A surface made of leucines, phenylalanines and a proline, bordered by serines and basic residues, poses a double problem: a binder must fit nonpolar side chains while accommodating the polar groups beside them. Such a site, largely helical, lies on the CRAL-TRIO domain of human Rho GTPase-activating protein 1.

The target sequence was: PYYDIARHQIVEVAGDDKYGRKIIVFSACRMPPSHQLDHSKLLGYLKHTLDQYVESDYTLLYLHHGLTSDNKPSLSWLRDAYREFDRKYKKNIKALYIVHPTMFIKTLLILFKPLISFKFGQKIFYVNYLSELSEHVKLEQLGIPRQVLKYDDFLK

The starting binder, a nanobody, was: QLQLVESGGGLVQAGGSLRLSCTASGSTFAMGWFRQGPGKEREFVAVIRVSTGITYYVDSVKGRFTISRDNAKNTLYLQMNSLKSEDTAVYYCAAIGASENWGLYWGKGTRVTVSS

Computed backbone of the complex, before any changes:
């Protein structure tokens, strides 16, 4: 029922980290222009994916590079996504890694901070270089898009 | 589009006080203050969620700065007490708009200089 979302490979399960926790990867660069994607259905697919793992520890990896004005979800979508996350999925999350953060995403998180519990906030980590993740996961298993790899090399 | 207009900046002696204001042209979900000191990147100072009044502050200003909001005037305030030279910066109002103004918005900034 989610093929029209799943085929873009925006949300993928990337196996287990070095501690046996499921890794779920969200790749912003794989999002098509907003008029070609039903963002409400994207949220449904994300929830469908997380529901399979919500009762055990898991890790979210957000690859921020490639989010543009053309493909970004609305801020109201972000609010709705966080409300659903807060309701059900925050209990067993061990880490949210935000890879290649920009000033935009950092500012958004700060302005959303009054909605974010202290405990969840301590689980959010900014990752400037992919090599910083090697302690926790084999980078090869993540299926990282080529443009994200190139951007990571450019930053070095 | 949502407009944010800051005022209240100026020159003040160390140990003194100053109150910044920021008026929003429309409904906001959250509002906050950021600052940029000489040769530094813009940094977070304080934020308030409009509907609940819940606040959060950077550690360096806790106990000295108070963020507040007048809902009737759609105006955000930052009361800055016990000012230090390191508080010298351009202070920026930021907001997430509500309803039809959904988005991230910035003011043009107001300069605060703390002299010794």
């Amino acid at each position: 029922p989610y093929y029209d979302i799943a085929r873009h490979q925006i949300v993928e399960v990337a196996g287990d980290d070095k501690y046996g926790r499921k890794i779920i990867v969200f790749s912003a660069c794989r999002m098509p222009p907003s008029h070609q994607l039903d963002h409400s259905k994207l949220l449904g697919y994300l929830k469908h994916t997380l529901d399979q793992y919500v009762e055990s520890d898991y890790t979210l990896l957000y690859l921020h590079h490639g989010l543009t004005s053309d493909n970004k979800p609305s801020l109201s979508w972000l609010r709705d996504a966080y409300r659903e996350f807060d309701r059900k999925y925050k209990k067993n999350i061990k880490a949210l890694y935000i890879v290649h953060p920009t000033m935009f995403i950092k500012t958004l998180l700060i302005l959303f901070k009054p909605l974010i519990s202290f405990k969840f906030g301590q689980k959010i980590f900014y990752v400037n270089y992919l090599s910083e993740l090697s302690e926790h996961v084999k980078l090869e298993q993540l299926g990282i898009p080529r443009q994200v790899l190139k951007y990571d090399d450019f930053l070095k | 589009q949502l407009q944010l207009v800051e005022s209240g900046g100026g020159l003040v002696q160390a140990g003194g006080s100053l109150r910044l204001s920021c008026t929003a042209s429309g409904s906001t979900f959250a509002m906050g203050w950021f600052r940029q000191g000489p040769g530094k990147e813009r940094e977070f100072v304080a934020v308030i969620r409009v509907s609940t009044g819940i606040t959060y502050y950077v550690d360096s200003v806790k106990g000295r700065f108070t963020i507040s909001r007048d809902n009737a005037k759609n105006t955000l305030y930052l009361q800055m007490n016990s000012l230090k030279s390191e508080d010298t910066a351009v202070y920026y109002c930021a907001a997430i708009g509500a309803s039809e103004n959904w988005g991230l918005y910035w003011g043009k900034g107001t300069r605060v200089t703390v002299s010794s």

All structures and binding outcomes here were computed, and none was measured. Residues are numbered sequentially along each chain, not by an antibody scheme. Each variant was made from the incumbent, the best design at that point.

I96W amounted to a slight predicted setback. Isoleucine had rested against target L111 and F112; tryptophan kept L111 and traded F112 for F104, T107 and L108. The pose shifted and the binder's F34 and V47 lost contacts, suggesting that the larger ring was accommodated at its neighbours' expense.

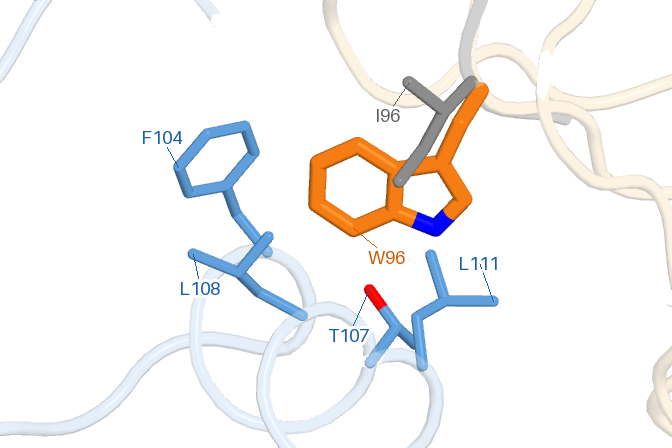
I96W beside target F104, T107, L108 and L111, with the old binder laid onto the new pose (old side chain gray, new orange, target blue). In every panel, a dashed line is a polar contact in that particular model; the text counts only contacts that most of the models share.

Against the incumbent, R49L+W102T was computed to be far worse. R49 had lain against target P114 and L115, while W102 had touched target L75, S76 and R79 and hydrogen-bonded to the L75 backbone. No reliable pose remained, and this pair alone could not show which swap was responsible.

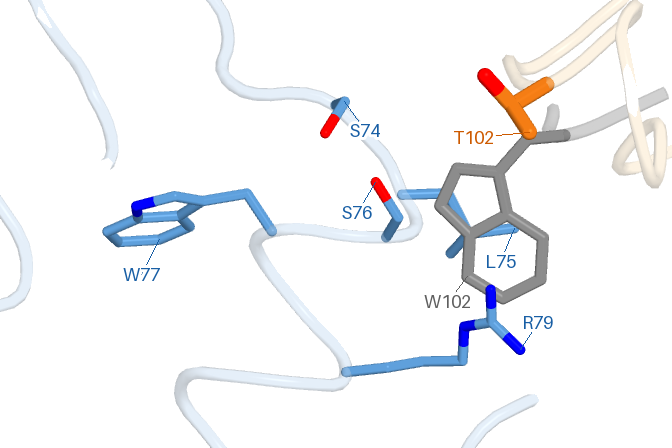
W102T near target L75, S76 and R79.

Under R49S+T52S, predicted affinity hardly moved. The short S49 kept target P114 but released L115, which S52 only grazed. New contacts from the binder's F29 and A30 may have offset losses elsewhere.

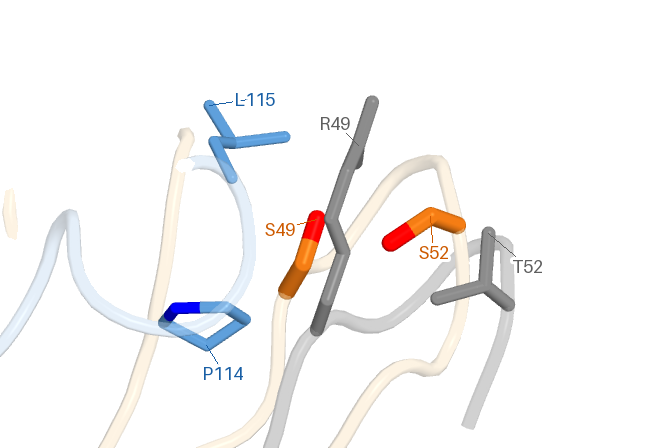
R49S+T52S beside target P114 and L115.

The binder bearing W102R was predicted to hold the target far less well than the incumbent. Tryptophan had met target L75, S76 and R79, whereas the arginine variant could not be placed with confidence. Losing a broad aromatic face and bringing positive charge near target R79 were both plausible causes.

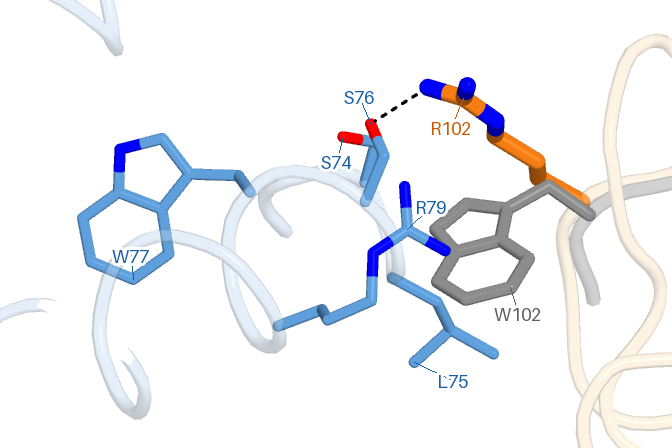
W102R near target L75, S76 and R79.

A30S+R49W proved a predicted improvement and became the incumbent. A30 had merely brushed target L111; serine pressed against it and hydrogen-bonded to its backbone. W49 covered target P114 and L115, as arginine had. The new bond was a plausible source of the gain, although the swaps were not separated.

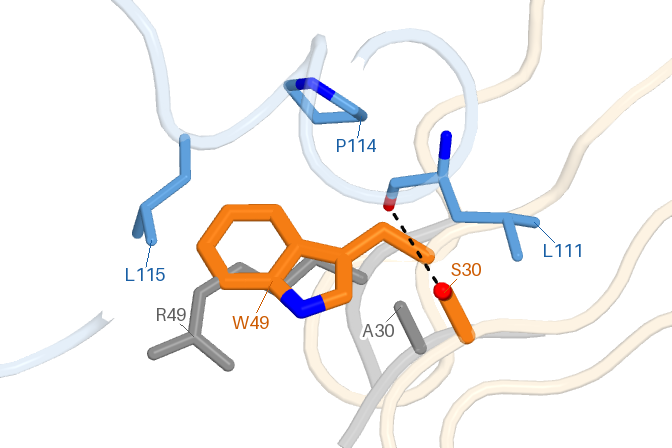
A30S+R49W beside target L111, P114 and L115.

Compared with this incumbent, V47L+I54V was modelled as roughly equivalent. Binder position 47 kept target I110 and exchanged L111 for P114, while the shortened residue 54 let go of P114. One aliphatic contact apparently replaced another.

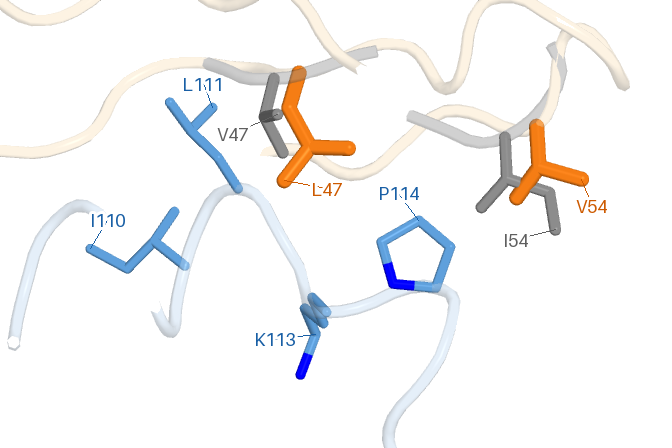
V47L+I54V with target I110, L111, K113 and P114.

With I54F+I96L, expected affinity stayed about level. Binder position 54 again lost target P114, and L96 kept target L111 and F112 while trading L75 for L115. Leucine preserved the size and nonpolar character of isoleucine, which may explain the tolerance.

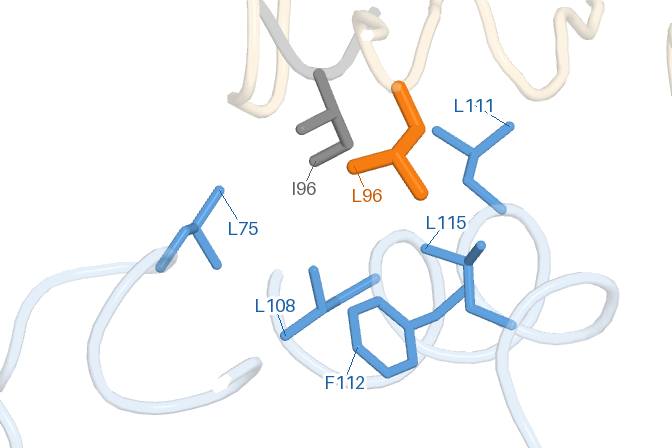
I96L among target L75, L108, L111, F112 and L115.

The F29Y variant was predicted to bind about as well as the incumbent. Its ring moved from target F112 to L115, and the added hydroxyl found no hydrogen-bond partner on the target.

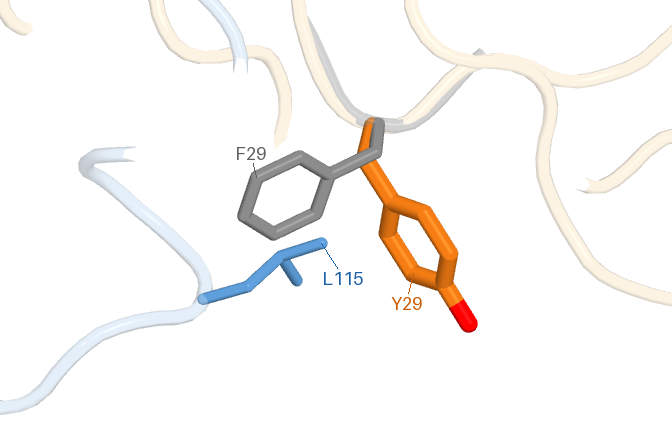
F29Y beside target L115, with the old binder laid onto the new pose.

The computed verdict on W49M was a setback. Methionine touched target P114 and L115 just as tryptophan had, so the contacts did not explain the loss.

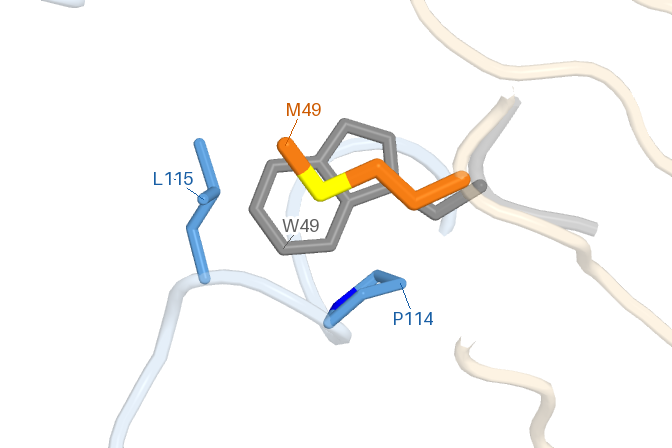
W49M beside target P114 and L115.

Set against the incumbent, W49N came out about equal in the prediction. Asparagine retained target P114 and lost L115, while the binder's F34 picked up target M103. A large nonpolar residue at 49 therefore seemed dispensable.

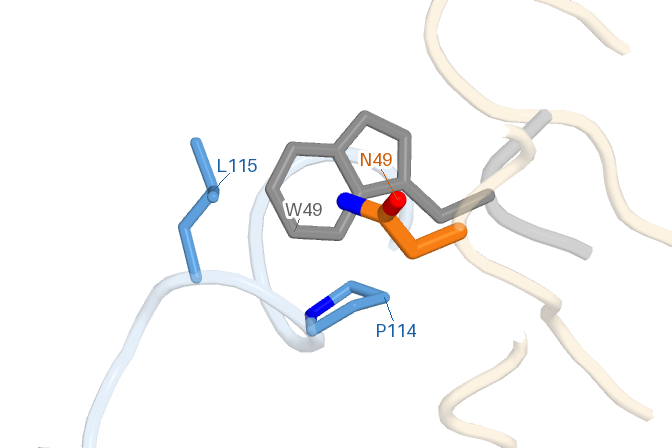
W49N beside target P114 and L115.

Under Y56I+W102Q, predicted affinity fell sharply, and no dependable pose emerged. Y56 had made no lasting contact in the incumbent, whereas W102 had engaged target L75, S76, R79 and F112. Given the earlier result for W102R alone, the missing tryptophan was the likelier cause.

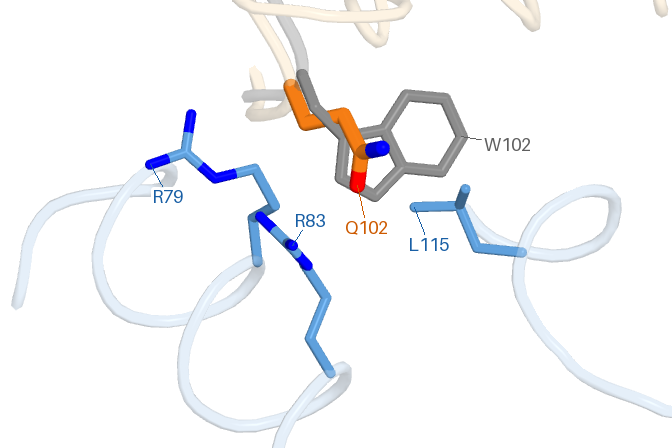
W102Q with target R79, R83 and L115, the old binder laid onto the new pose.

The binder bearing G97D+E100D was predicted to grip better than the incumbent and replaced it. Neither old residue had held the target steadily, nor did D97. D100, however, made a backbone-to-backbone hydrogen bond with target L75 and bonded to the backbone and side chain of S76. The binder's N101 gained a hydrogen bond to target K72, and W102 reached target F104 and L108. The whole loop seemed better seated, though neither swap could be credited alone.

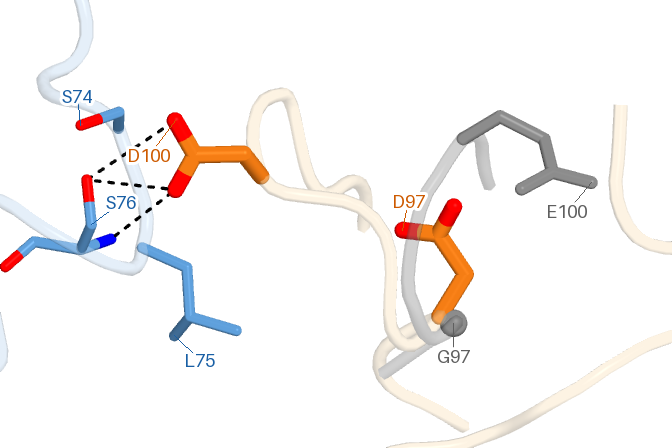
G97D+E100D with target S74, L75 and S76, the old binder laid onto the new pose.

S30A+T52S registered as a predicted setback. Lacking the hydroxyl, binder residue 30 lost its hydrogen bond and packing with target L111; residue 52 had no steady contact in either form. D100 also lost its bonds to target L75 and S76, so the damage may have spread across the interface.

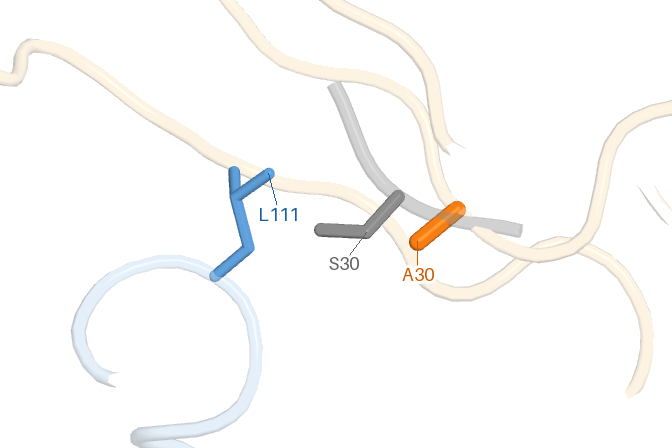
S30A beside target L111.

Relative to the incumbent, D100H was computed to be far worse. Aspartate's bonds to target L75 and S76 gave way to a bond from the histidine backbone to target R79. The pose shifted, and the binder's S30, F34 and W49 lost packing contacts. The ring probably fitted poorly where the short carboxylate had sat.

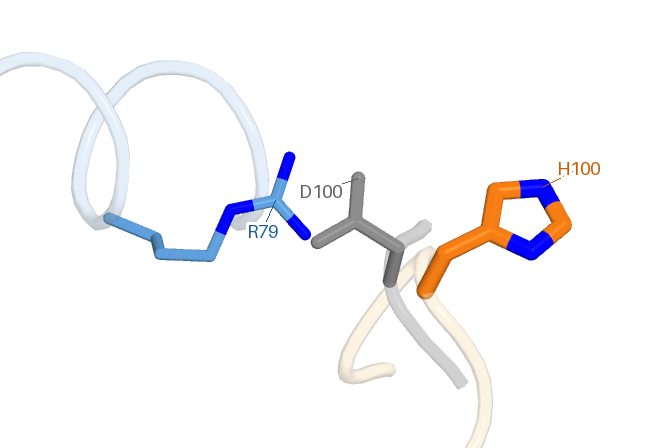
D100H beside target R79, with the old binder laid onto the new pose.

Under W49L, predicted affinity edged upward, and the swap was kept. Tryptophan had by now been touching target L111, F112 and P114, with a hydrogen bond to the L111 backbone. Leucine settled on target P114 and L115, and the binder's F29 gained target R79. A better nonpolar fit may have narrowly outweighed the lost bond.

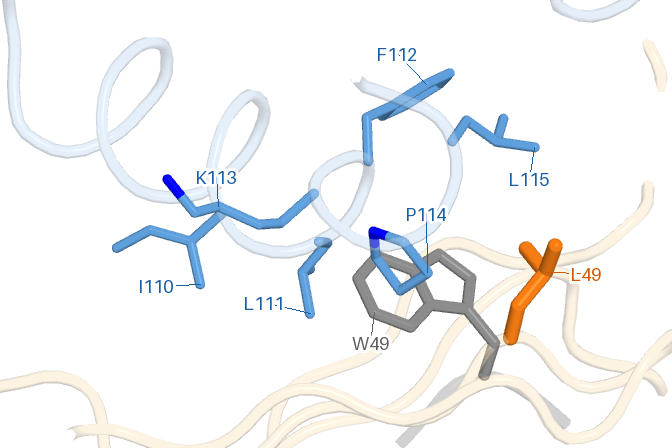
W49L along target residues I110 to L115.

The binder carrying F29D was expected to hold less well than the incumbent. Phenylalanine had spanned target L75, R79, F112 and L115; aspartate kept L75 and formed a salt bridge with R79. That ion pair apparently could not repay the loss of the ring and of D100's bonds to the target backbone.

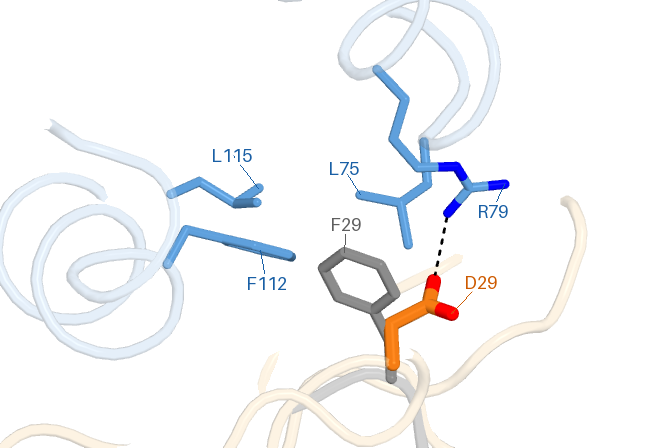
F29D among target L75, R79, F112 and L115.

L49R+D100E was, by prediction, a neutral change. Arginine met target P114 and L115 as leucine had. Glutamate retained hydrogen bonds to target L75 and S76 and added S74. Since E100 had made no steady contact alongside G97, D97 may have helped position the loop.

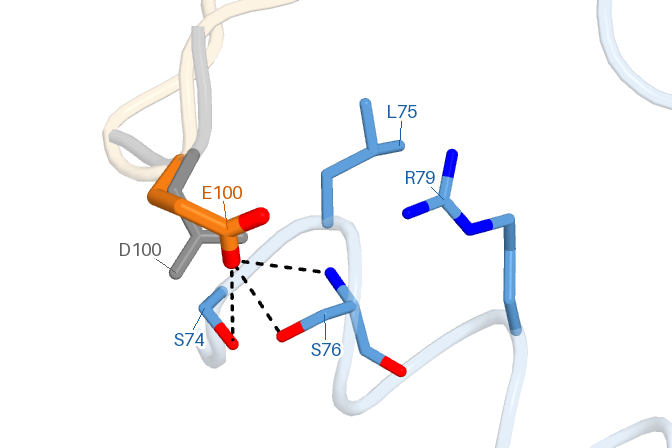
D100E with target S74, L75, S76 and R79.

Beside the incumbent, S30I+D100M was modelled as about equivalent. Isoleucine gave up serine's hydrogen bond but lay against target F112 as well as L111, while methionine lost aspartate's bonds to target L75 and S76. Added packing, including from the binder's F34, Y56 and I96, may have compensated.

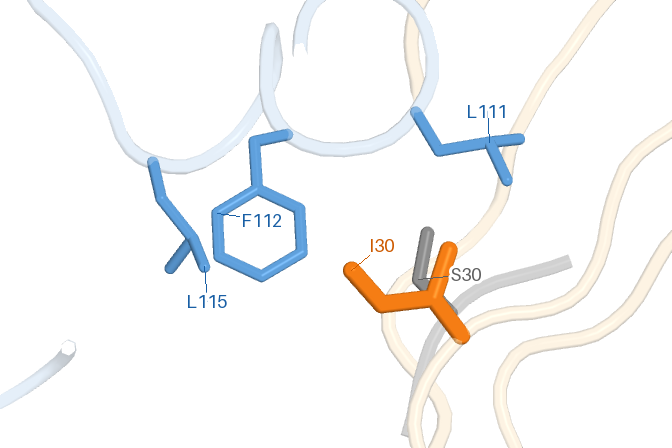
S30I beside target L111, F112 and L115.

Under D97S+N101D, predicted affinity declined. Binder residue 97 only skimmed target L75 in either form, and residue 101 now bonded to target K72 through its own backbone. The binder's F29 and F34 lost contacts, as did D100 at the target L75 backbone. A less well seated loop was possible, but neither swap could be singled out.

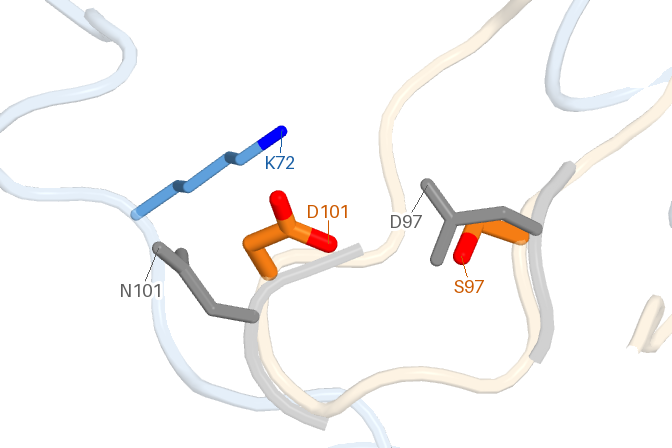
D97S+N101D near target K72.

The best design thus carried A30S+R49L+G97D+E100D. It was predicted to bind far better than the start, with moderate confidence in the modelled interface.

Its sequence was: QLQLVESGGGLVQAGGSLRLSCTASGSTFSMGWFRQGPGKEREFVAVILVSTGITYYVDSVKGRFTISRDNAKNTLYLQMNSLKSEDTAVYYCAAIDASDNWGLYWGKGTRVTVSS

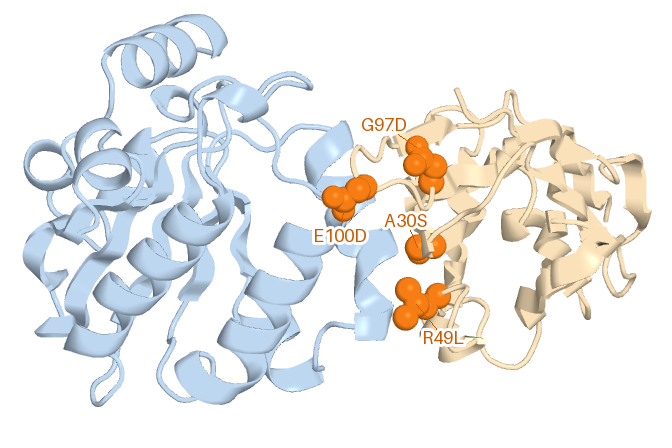
The final complex, with the target pale blue, the binder pale orange and side chains that differ from the start as orange spheres.

The predictions favored, above all, keeping tryptophan at binder position 102, which finally lay among target L75, L78, F104 and L108 and hydrogen-bonded to K72 and P73. They also favored an aromatic ring at 29 and a medium aliphatic residue at 96, while the unvaried F34, F44, L104 and W106 covered target F104, T107 and I110. Among polar residues, the preferred binder had serine at 30 for the target L111 backbone and an acidic residue at 100 for target L75 and S76, accompanied by D97 and N101, although a nonpolar pair at 30 and 100 did about as well. Binder position 49, facing target P114 and L115, accepted varied chemistry, with leucine slightly ahead of tryptophan and methionine behind it. The swaps to avoid, on these predictions, were replacement of W102, histidine at 100, aspartate at 29 and, more mildly, tryptophan at 96.